The target is 3-hydroxyacyl-[acyl-carrier-protein] dehydratase FabZ from Syntrophobacter fumaroxidans, a bacterial enzyme of fatty acid synthesis; the chain used here may be one domain of it. The binder is an antibody Fv, made of a heavy variable domain (VH) and a light one (VL).

Target sequence: MDIAKIMGYLPHRYPFLLVDRILELTSEEIVGLKNVTINEPFFQGHFPGEPIMPGVLIIEALAQTGGVLAFTLVSDFRGKPIYFMGMDKVRFRKPVRPGDQLILKLKILKRRGPTFKMSAEAFVEEQLVAEAELLATIGAAKSEREA

Starting design: VH: QVQLPESGPRLVKPSETLSLTCSVSGEFSASSEDQLTWIRQHPGKGLEWIGNIVDDIARLYSPSLKTRLTISIDTSKNQFYLRLNSATAADTAVYYCARSQGYYDGGGDRYYYMDVWGQGTTVTVSS VL: DIVMTQSPLSLPVTPGEPASISCRSSQSLLFSEEISLLDWYLQKPGQSPQLLIYLASNRYSGVPDRFSGSGSGTYFTLKISRVEAEDVGVYYCMQRYDIPYTFGQGTKVEIK

Structure prediction before any mutation:
């Protein structure tokens, strides 16, 4: 799944769209990819002289990848926002730097309607760099125009 | 107009593989936001969802069939396939191909429903 | 699996009279405050199923206005205000809330 298709699933755009490709997708699991380049906007401040991807943005990349899985299962609401209800067991194990390729793996632990609980793991060169359990929900209200 | 004729052998022996083809014609694009679905109907019974392809990559399978089931697509031929291994008499049914297309409701919401169905093909699993 | 239960399973009707079919789900199909993931189909004799109603209450394009759907959550109704001879067949509700997507048993509408 290329970036053009991902943009049909997710409402996120530059500079906050943090998944470049979907490599694998089933009804239960997803594998996404993010190339971490020197041109990422967050390297301006994190950190001057030592670029390291913020751990919270690795979790955001995982959540966006999980959002593609959610919108595969519930296509009727593609493009709606997804919001966190909770995060558990969050751990950051290794720094992520420019030139790294993040492999973003999620699987469904539980689902109830628009709400999904997923295990999430991020890898660089087959080494676990971050993990979490994510609880999120699709904001599935009918679209309204704001005046 | 989209048409979805199904084809394949009408008789399959037990333990063999049931293989069906859905030919997709008209304005359909397999790489678009469309979904292609297999549905079956057992003799004298109701409808059963088998599985579907979402955006030519995601395969959603009925859990009861998942271990025997492969659904695939060849976008160069506009053909959508069903493969069900280890067929039994319980797989005797009429098999339908259906399309779900994303429609906008004028307010920006998109909905997917099975609006185009093939004519169906009968498969009998018998010795 | 979400079990869809239709009532009645057989519905003999006189042309020109109303008909009503109910569909009950074992779980709520309410996805958002106004949206239930339930569709209605008609399978006329010797034909493939055709879509009538999507998302509980919306008529599909070309469906006559004598067909209407209502309900939310776990209980849904399809009504035909004045049955015509062409309305005979088997009516199915289907949920697309969770996989496996499941259909009701069908309601056979026939002229008595």
């Amino acid at each position: 799944m290329d970036i053009a298709k991902i943009m049909g699933y997710l409402p996120h755009r530059y500079p906050f769209l943090l998944v470049d490709r979907i490599l694998e997708l089933t009804s239960e699991e997803i594998v996404g990819l993010k190339n971490v380049t020197i041109n990422e906007p967050f390297f301006q401040g994190h950190f001057p002289g030592e670029p390291i991807m913020p751990g919270v943005l690795i979790i955001e990349a995982l959540a966006q990848t999980g959002g593609v899985l959610a919108f595969t299962l519930v296509s009727d609401f593609r493009g709606k926002p997804i919001y966190f209800m909770g995060m558990d067991k969050v751990r950051f194990r290794k720094p992520v730097r420019p030139g790294d390729q993040l492999i973003l793996k999620l699987k469904i632990l539980k689902r109830r309607g628009p709400t999904f609980k997923m295990s999430a793991e991020a890898f660089v060169e087959e080494q676990l760099v971050a993990e979490a359990e994510l609880l999120a929900t699709i904001g599935a209200a009918k679209s309204e125009r704001e005046a | 107009q989209v048409q979805l004729p199904e084809s394949g052998p009408r008789l399959v022996k037990p333990s063999e593989t049931l293989s069906l083809t859905c030919s997709v014609s008209g304005e359909f694009s397999a790489s678009s936001e469309d979904q292609l679905t297999w549905i079956r109907q057992h003799p004298g019974k109701g409808l059963e969802w088998i599985g579907n392809i979402v955006d030519d990559i995601a395969r959603l399978y009925s859990p009861s069939l998942k271990t025997r089931l492969t659904i695939s697509i060849d976008t160069s031929k506009n053909q959508f396939y069903l493969r069900l291994n280890s067929a039994t008499a319980a797989d005797t049914a009429v098999y339908y191909c259906a399309r779900s297309q994303g429609y906008y409701d004028g307010g920006g919401d998109r909905y997917y429903y099975m609006d185009v169905w093939g004519q169906g093909t009968t498969v009998t699993v018998s010795s | 699996d979400i079990v869809m239960t239709q009532s009645p399973l057989s519905l003999p009707v006189t042309p020109g009279e109303p008909a009503s079919i109910s569909c009950r789900s074992s779980q709520s199909l309410l996805f958002s405050e106004e949206i239930s993931l339930l569709d209605w189909y008609l399978q006329k004799p010797g034909q493939s199923p055709q879509l009538l109603i999507y998302l509980a209450s919306n008529r599909y394009s070309g469906v006559p206005d004598r067909f209407s759907g209502s309900g939310s959550g776990t209980y849904f109704t399809l009504k035909i205000s004045r049955v015509e001879a062409e309305d005979v067949g088997v009516y199915y509700c289907m949920q697309r809330y969770d996989i496996p997507y499941t259909f009701g048993q069908g309601t056979k509408v026939e002229i008595k």

Residues are numbered sequentially along each chain, not by an antibody scheme. The site on the target combines a greasy patch (Met1, Ile22, Leu23, Leu25), a loop running from Val74 to Lys80, and a stretch around Arg111, Gly113, Pro114 and Ala140. Basic residues, Lys5, Arg78, Lys80 and Arg111, are scattered through it. In the starting model, VH covers the patch and much of the loop, while VL lies over Phe77 and the Arg111 to Pro114 stretch.

Everything below is computed: the structures are models, and each verdict comes from a structure prediction model's interface score, not from a laboratory assay. In each trial, the edits are made to the parent, meaning the best design so far.

## Trial 1: VH Leu60 and Tyr111

Problem. Phenylalanine goes in place of VH Leu60 in CDR-H2, which rests against target Ser27, and in place of VH Tyr111 in CDR-H3, which lies against target Asp76. Do larger and less polar rings help here?

Solution. The double edit is a poorer predicted binder, so the parent stays. The model gives no reliable placement for either new ring, so their contacts can't be read. One plausible factor is that Phe111 lacks the hydroxyl that tyrosine can offer near a charged aspartate, but the two edits are not separated.

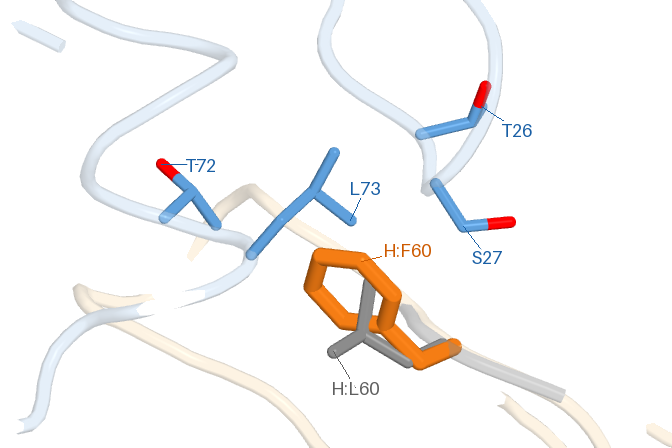
Close-up of phenylalanine (orange) in place of VH Leu60 (gray), with target residues Thr26, Ser27, Thr72 and Leu73 in blue. The close-ups each come from a single predicted structure, whose polar contacts are dashed; the discussion ignores those that don't recur across predictions.

## Trial 2: VH Gly107 and VL Arg96

Problem. Serine replaces VH Gly107 in CDR-H3, which only grazes target Ser143. Methionine replaces VL Arg96 in CDR-L3, which forms a salt bridge with target Asp76. How does the pair fare?

Solution. It is inferior by the score, and the parent is kept. Neither new residue is placed with confidence. Methionine has no charge to pair with Asp76, which may account for some of the drop, though the serine could share the blame.

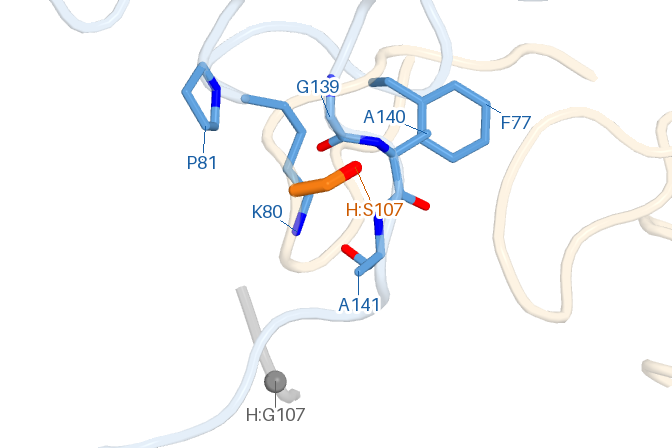
Close-up of serine in place of VH Gly107, laid onto the earlier design's pose, with target residues Phe77, Lys80, Pro81, Gly139, Ala140 and Ala141.

## Trial 3: VL Phe31

Problem. Leucine stands in place of VL Phe31. This CDR-L1 ring reaches five target residues: Val74, Phe77, Gly113, Pro114 and Ala140. Can a smaller greasy side chain do the same job?

Solution. By the score, no: the edited design is a poorer predicted binder, and phenylalanine remains. Where the leucine settles is uncertain. Since this edit is made alone, the loss belongs to it, and the likely reason is that leucine is smaller and lacks the aromatic face that phenylalanine offers to Phe77 and Pro114.

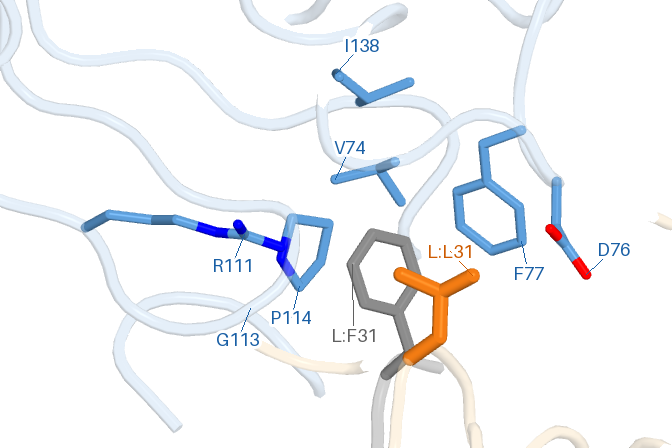
Close-up of leucine in place of VL Phe31, with target residues Val74, Asp76, Phe77, Arg111, Gly113, Pro114 and Ile138.

## Trial 4: VH Ala30

Problem. Serine takes the place of VH Ala30 in CDR-H1, a residue with no steady contact to the target. Does a small polar group matter at such a spot?

Solution. The score hardly moves, and the design ranks level with the parent, which is retained without the edit. Ser30 also makes no steady contact. Nearby, VH Asp55 now rests against target Lys5, but that brings no predicted gain. A small change at a position away from the target would be expected to do little.

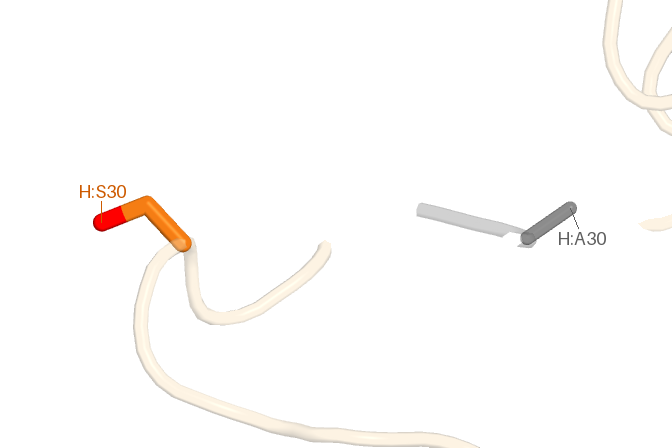
Close-up of serine in place of VH Ala30, with the old binder laid onto the new pose and no target residue close enough to be drawn.

## Trial 5: VH Tyr112

Problem. Histidine is put in place of VH Tyr112, a CDR-H3 residue whose ring lies against target Ser75. What follows from exchanging one ring for a smaller, more polar one?

Solution. The two designs are about equal by the score, so the edit is not carried forward. His112 keeps the contact with Ser75, and its backbone gains a hydrogen bond to target Asp76. The contacts don't show why this extra bond goes unrewarded.

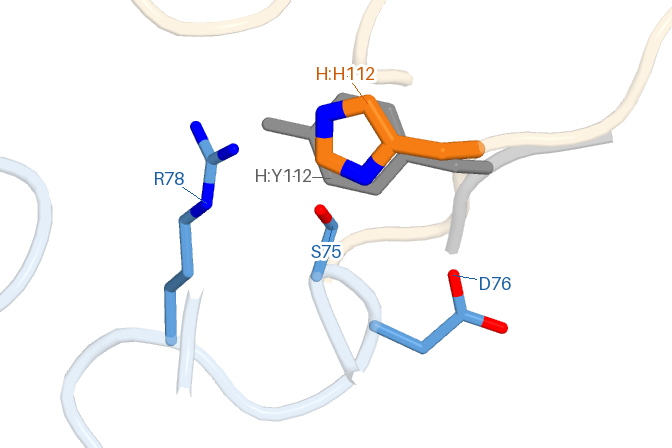
Close-up of histidine in place of VH Tyr112, with target residues Ser75, Asp76 and Arg78.

## Trial 6: VH Ser31 and VL Phe31

Problem. Glutamate replaces VH Ser31 in CDR-H1, which has no steady target contact, and leucine again replaces VL Phe31, the ring set among Val74, Phe77, Gly113, Pro114 and Ala140. Does an added negative charge change the picture, given the basic residues on this target?

Solution. The pair is inferior by the score, and the parent stands. Neither new side chain has a trustworthy position. Leucine at VL 31 also loses on its own, so it probably contributes here; what the glutamate does can't be told.

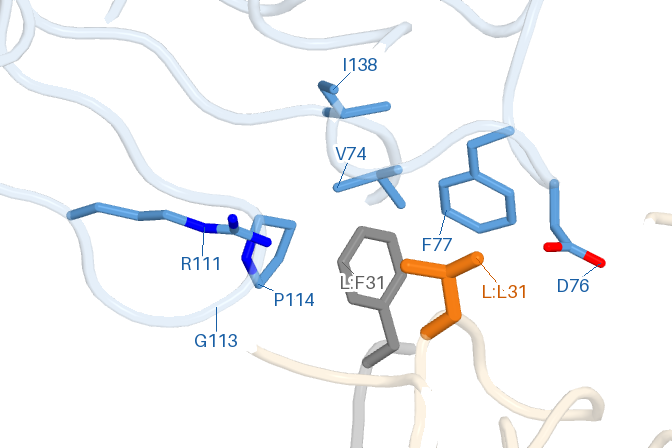
Close-up of leucine in place of VL Phe31, with target residues Val74, Asp76, Phe77, Arg111, Gly113, Pro114 and Ile138.

## Trial 7: VH Tyr112 and VL Asp98

Problem. Serine replaces VH Tyr112, which lies against target Ser75, and glutamate replaces VL Asp98 in CDR-L3, which forms a salt bridge with target Arg111. Is it wise to trim a ring and lengthen an acid together?

Solution. This is a better predicted binder, and both edits pass into the new parent. The backbone of Ser112 hydrogen-bonds to Asp76, while Glu98 has only a marginal contact with Arg111. Next door, the side chain of VH Arg110 now hydrogen-bonds to the backbone of Ser75 and lies along Arg78. VH Asp55 loses a backbone bond to Lys5, and VH Asp109 its contact with Ser143. The smaller serine may leave Arg110 more room, but the edits come together and neither earns sole credit.

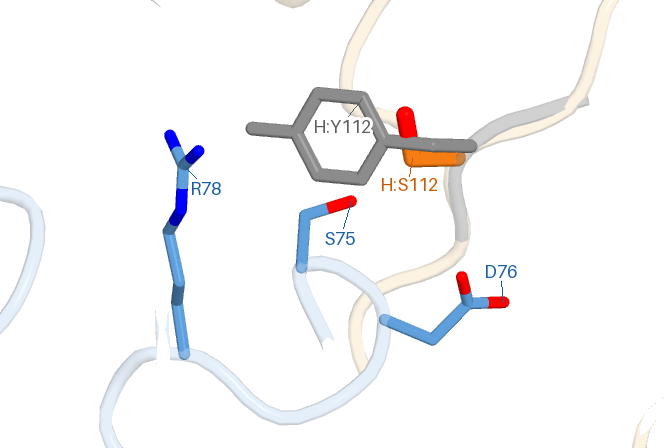
Close-up of serine in place of VH Tyr112, with target residues Ser75, Asp76 and Arg78.

## Trial 8: VH Val54 and VL Tyr97

Problem. Asparagine replaces VH Val54 in CDR-H2, which sits against target Thr72. Glutamine replaces VL Tyr97 in CDR-L3, which lies on Gly113, hydrogen-bonds to that glycine's backbone through its side chain, and bonds to Arg111 through its own backbone. Can polar, non-aromatic groups serve as well?

Solution. The result is a poorer predicted binder, and the parent is unchanged. Asn54 loses Thr72 and has only slight contact with Tyr9 and Arg78. Gln97 keeps the backbone bond to Arg111 but loses both contacts with Gly113. VH Ser32 and Ile57 gain contacts, while VH Gln35 loses its bond to Ser75. The lost Gly113 contacts are a likely factor, though the share of each edit is unknown.

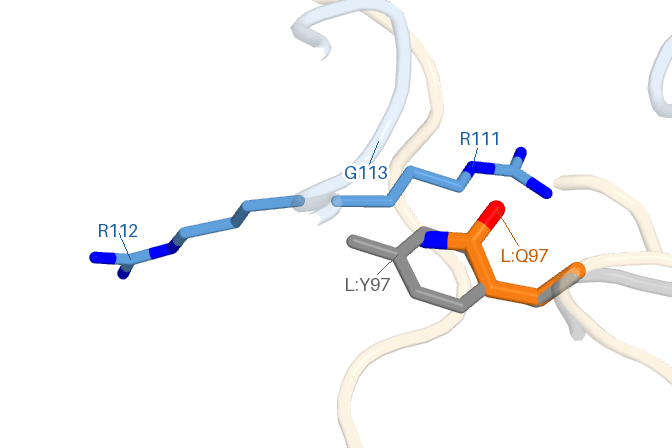
Close-up of glutamine in place of VL Tyr97, with target residues Arg111, Arg112 and Gly113.

## Trial 9: VH Arg110 and VL Leu37

Problem. Tyrosine replaces VH Arg110, which hydrogen-bonds to the backbone of target Ser75 and lies along Arg78 despite their like charges. Aspartate replaces VL Leu37 in CDR-L1, which has slight contact with Phe77 and Arg111. Does removing the clash of charges pay?

Solution. The design is far inferior by the score, and the parent holds. Neither replacement is placed reliably. Losing the arginine's bond to Ser75 may cost more than easing the repulsion returns, but the aspartate, a charge put near Phe77, may be harmful too.

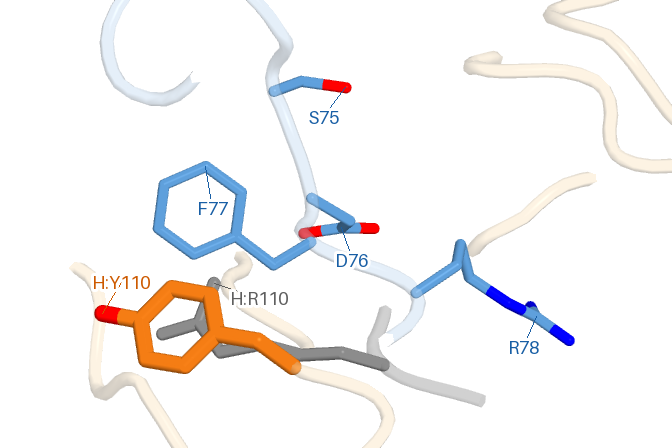
Close-up of tyrosine in place of VH Arg110, with target residues Ser75, Asp76, Phe77 and Arg78.

## Trial 10: VH Asp55

Problem. Tyrosine goes in place of VH Asp55. This CDR-H2 acid forms a salt bridge with target Lys5, hydrogen-bonds to Tyr9 and touches both. Can an aromatic ring replace it?

Solution. The edit makes a far poorer predicted binder, and aspartate stays in the parent. No dependable pose emerges for Tyr55. As the only edit, it accounts for the whole drop, probably because tyrosine has no negative charge to pair with Lys5.

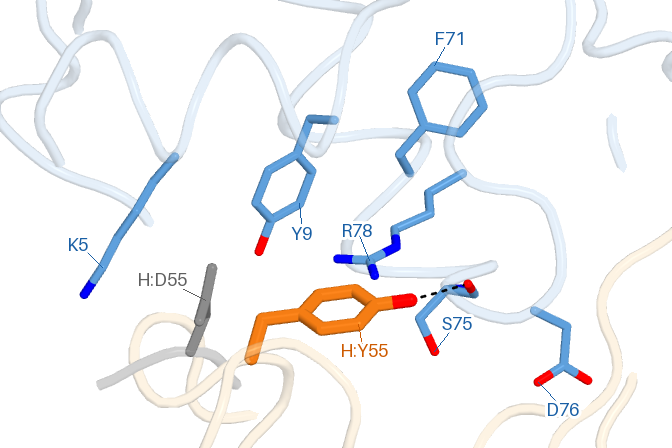
Close-up of tyrosine in place of VH Asp55, with target residues Lys5, Tyr9, Phe71, Ser75, Asp76 and Arg78.

## Trial 11: VL Ser32

Problem. Isoleucine replaces VL Ser32 in CDR-L1, a small polar residue resting on target Ala140. Does this part of the site prefer something greasier?

Solution. The edited design is superior by the score and becomes the parent. Ile32 lies against Phe77 and Pro114, and neighbouring VL Glu33 gains a salt bridge with Lys80, while VL Phe31 gives up Ala140. A larger, nonpolar side chain plausibly suits these greasy neighbours better than serine does.

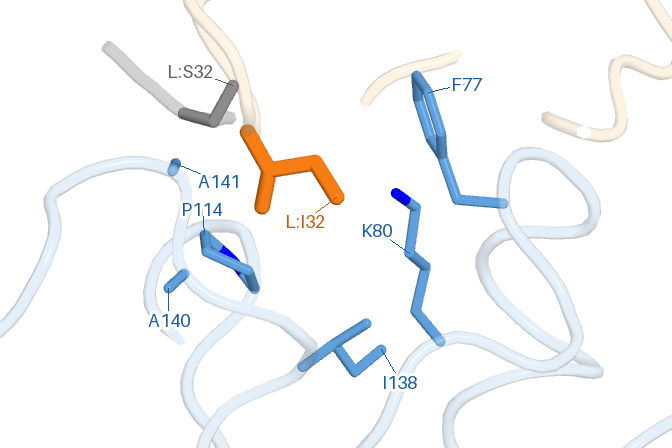
Close-up of isoleucine in place of VL Ser32, with target residues Phe77, Lys80, Pro114, Ile138, Ala140 and Ala141.

## Trial 12: VH Val54

Problem. Proline is placed where VH Val54 lies against target Thr72. If the new residue is also nonpolar, is the swap harmless?

Solution. Far from it: the score falls steeply, and valine is kept. Pro54 still touches Thr72, so the direct contact doesn't explain the drop. Elsewhere, VH Asp55 loses its salt bridge with Arg78 and VH Asp109 its salt bridge with Lys80, despite new contacts at Met1 and Ser27. Those lost charge pairs may be part of the cost.

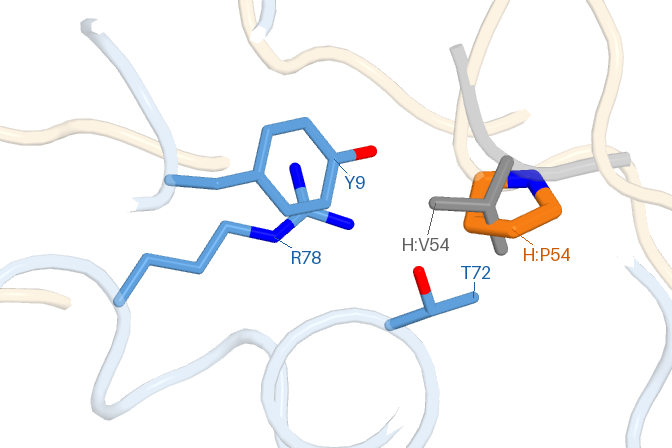
Close-up of proline in place of VH Val54, with target residues Tyr9, Thr72 and Arg78.

## Trial 13: VH Ala58 and Ser112

Problem. Threonine replaces VH Ala58 in CDR-H2, which sits on target Leu25. Valine replaces VH Ser112, which touches Ser75 and whose backbone hydrogen-bonds to Asp76. What do two slightly bulkier side chains do?

Solution. Together they give a far poorer predicted binder, so the parent is untouched. Neither residue is modelled with confidence. A polar hydroxyl beside Leu25 and a greasy group beside Ser75 and Asp76 both look ill matched, but the trial can't say which matters.

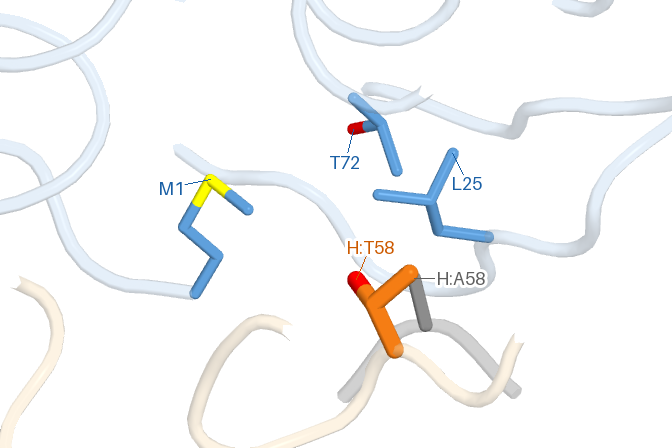
Close-up of threonine in place of VH Ala58, with target residues Met1, Leu25 and Thr72.

## Trial 14: VH Ile57

Problem. Methionine replaces VH Ile57, a CDR-H2 residue lying against target Met1, Ile22 and Leu25. Does a longer, unbranched side chain fit this patch?

Solution. The design is a better predicted binder, and the edit joins the parent. Met57 keeps all three contacts and adds Leu23 and Glu24, while VH Leu60 now touches Ser27. The likely reason is reach: methionine stays nonpolar but extends farther across the patch.

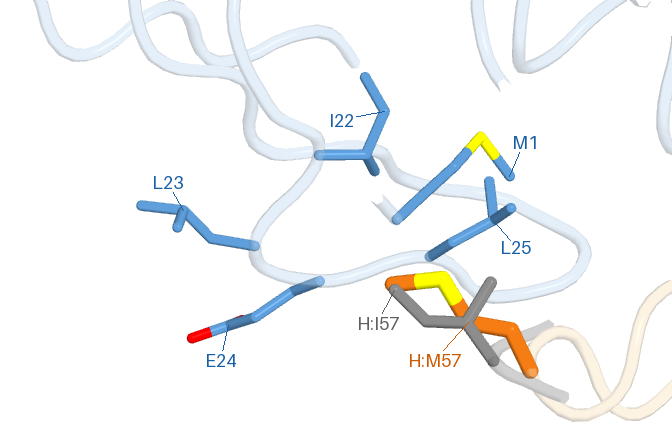
Close-up of methionine in place of VH Ile57, with target residues Met1, Ile22, Leu23, Glu24 and Leu25.

## Trial 15: VH Val54 again

Problem. Proline once more replaces VH Val54, still in contact with target Thr72, but now Met57 is nearby. Does the changed setting alter the answer?

Solution. The edited design is again far inferior by the score, and the parent keeps valine. Pro54 touches Thr72, and its backbone even bonds to Arg78. Yet VH Asp55 loses its contact and salt bridge with Lys5, and VH Asp109 leaves Phe77. As before, weakened charge pairing at Asp55 may contribute, while the contact at position 54 itself explains nothing.

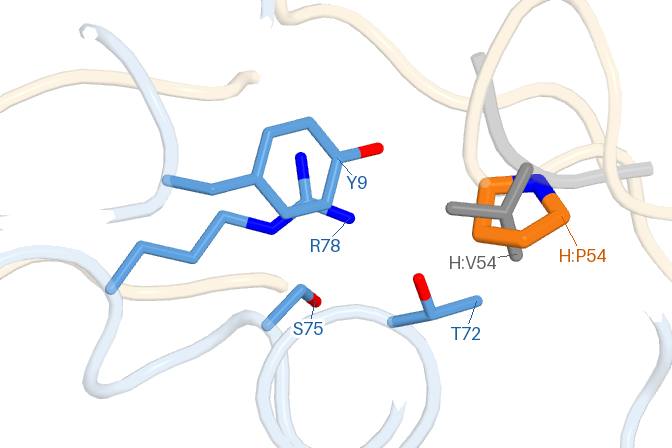
Close-up of proline in place of VH Val54, with target residues Tyr9, Thr72, Ser75 and Arg78.

## The final design

The last parent is the best design overall and a far better predicted binder than the start. It carries VH Ser112, VH Met57, VL Glu98 and VL Ile32. Its modelled interface is only moderately confident.

Final design: VH: QVQLPESGPRLVKPSETLSLTCSVSGEFSASSEDQLTWIRQHPGKGLEWIGNIVDDMARLYSPSLKTRLTISIDTSKNQFYLRLNSATAADTAVYYCARSQGYYDGGGDRYSYMDVWGQGTTVTVSS VL: DIVMTQSPLSLPVTPGEPASISCRSSQSLLFIEEISLLDWYLQKPGQSPQLLIYLASNRYSGVPDRFSGSGSGTYFTLKISRVEAEDVGVYYCMQRYEIPYTFGQGTKVEIK

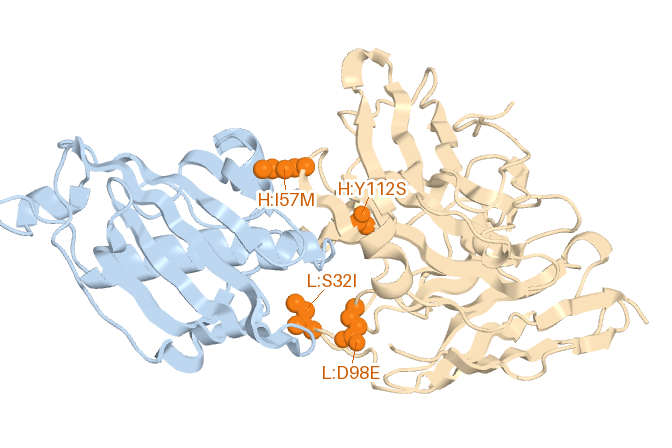
The whole final complex, with the target in pale blue, the binder in pale orange, and the side chains that differ from the start as orange spheres.

## What this target wants from a binder

The predictions favor a long, nonpolar side chain at VH 57, over the patch from Met1 to Leu25, and an acid at VH 55 to pair with Lys5 and Arg78. They favor valine at VH 54: proline fails there twice, even though it keeps the contact with Thr72. On VL, they favor an aromatic ring at 31 and a greasy residue at 32, both near Phe77 and Pro114.

Other lessons are less certain because edits came together. Serine at VH 112 appears in a winning pair, histidine merely matches tyrosine, and valine appears in a losing pair. Keeping VH Arg110, VL Arg96 and VL Tyr97 looks prudent, as does a small residue at VH 58. What the predictions most clearly advise against is giving up the acid at VH 55, shrinking the ring at VL 31, or putting proline at VH 54. They also teach a general caution: a preserved contact does not guarantee a preserved score.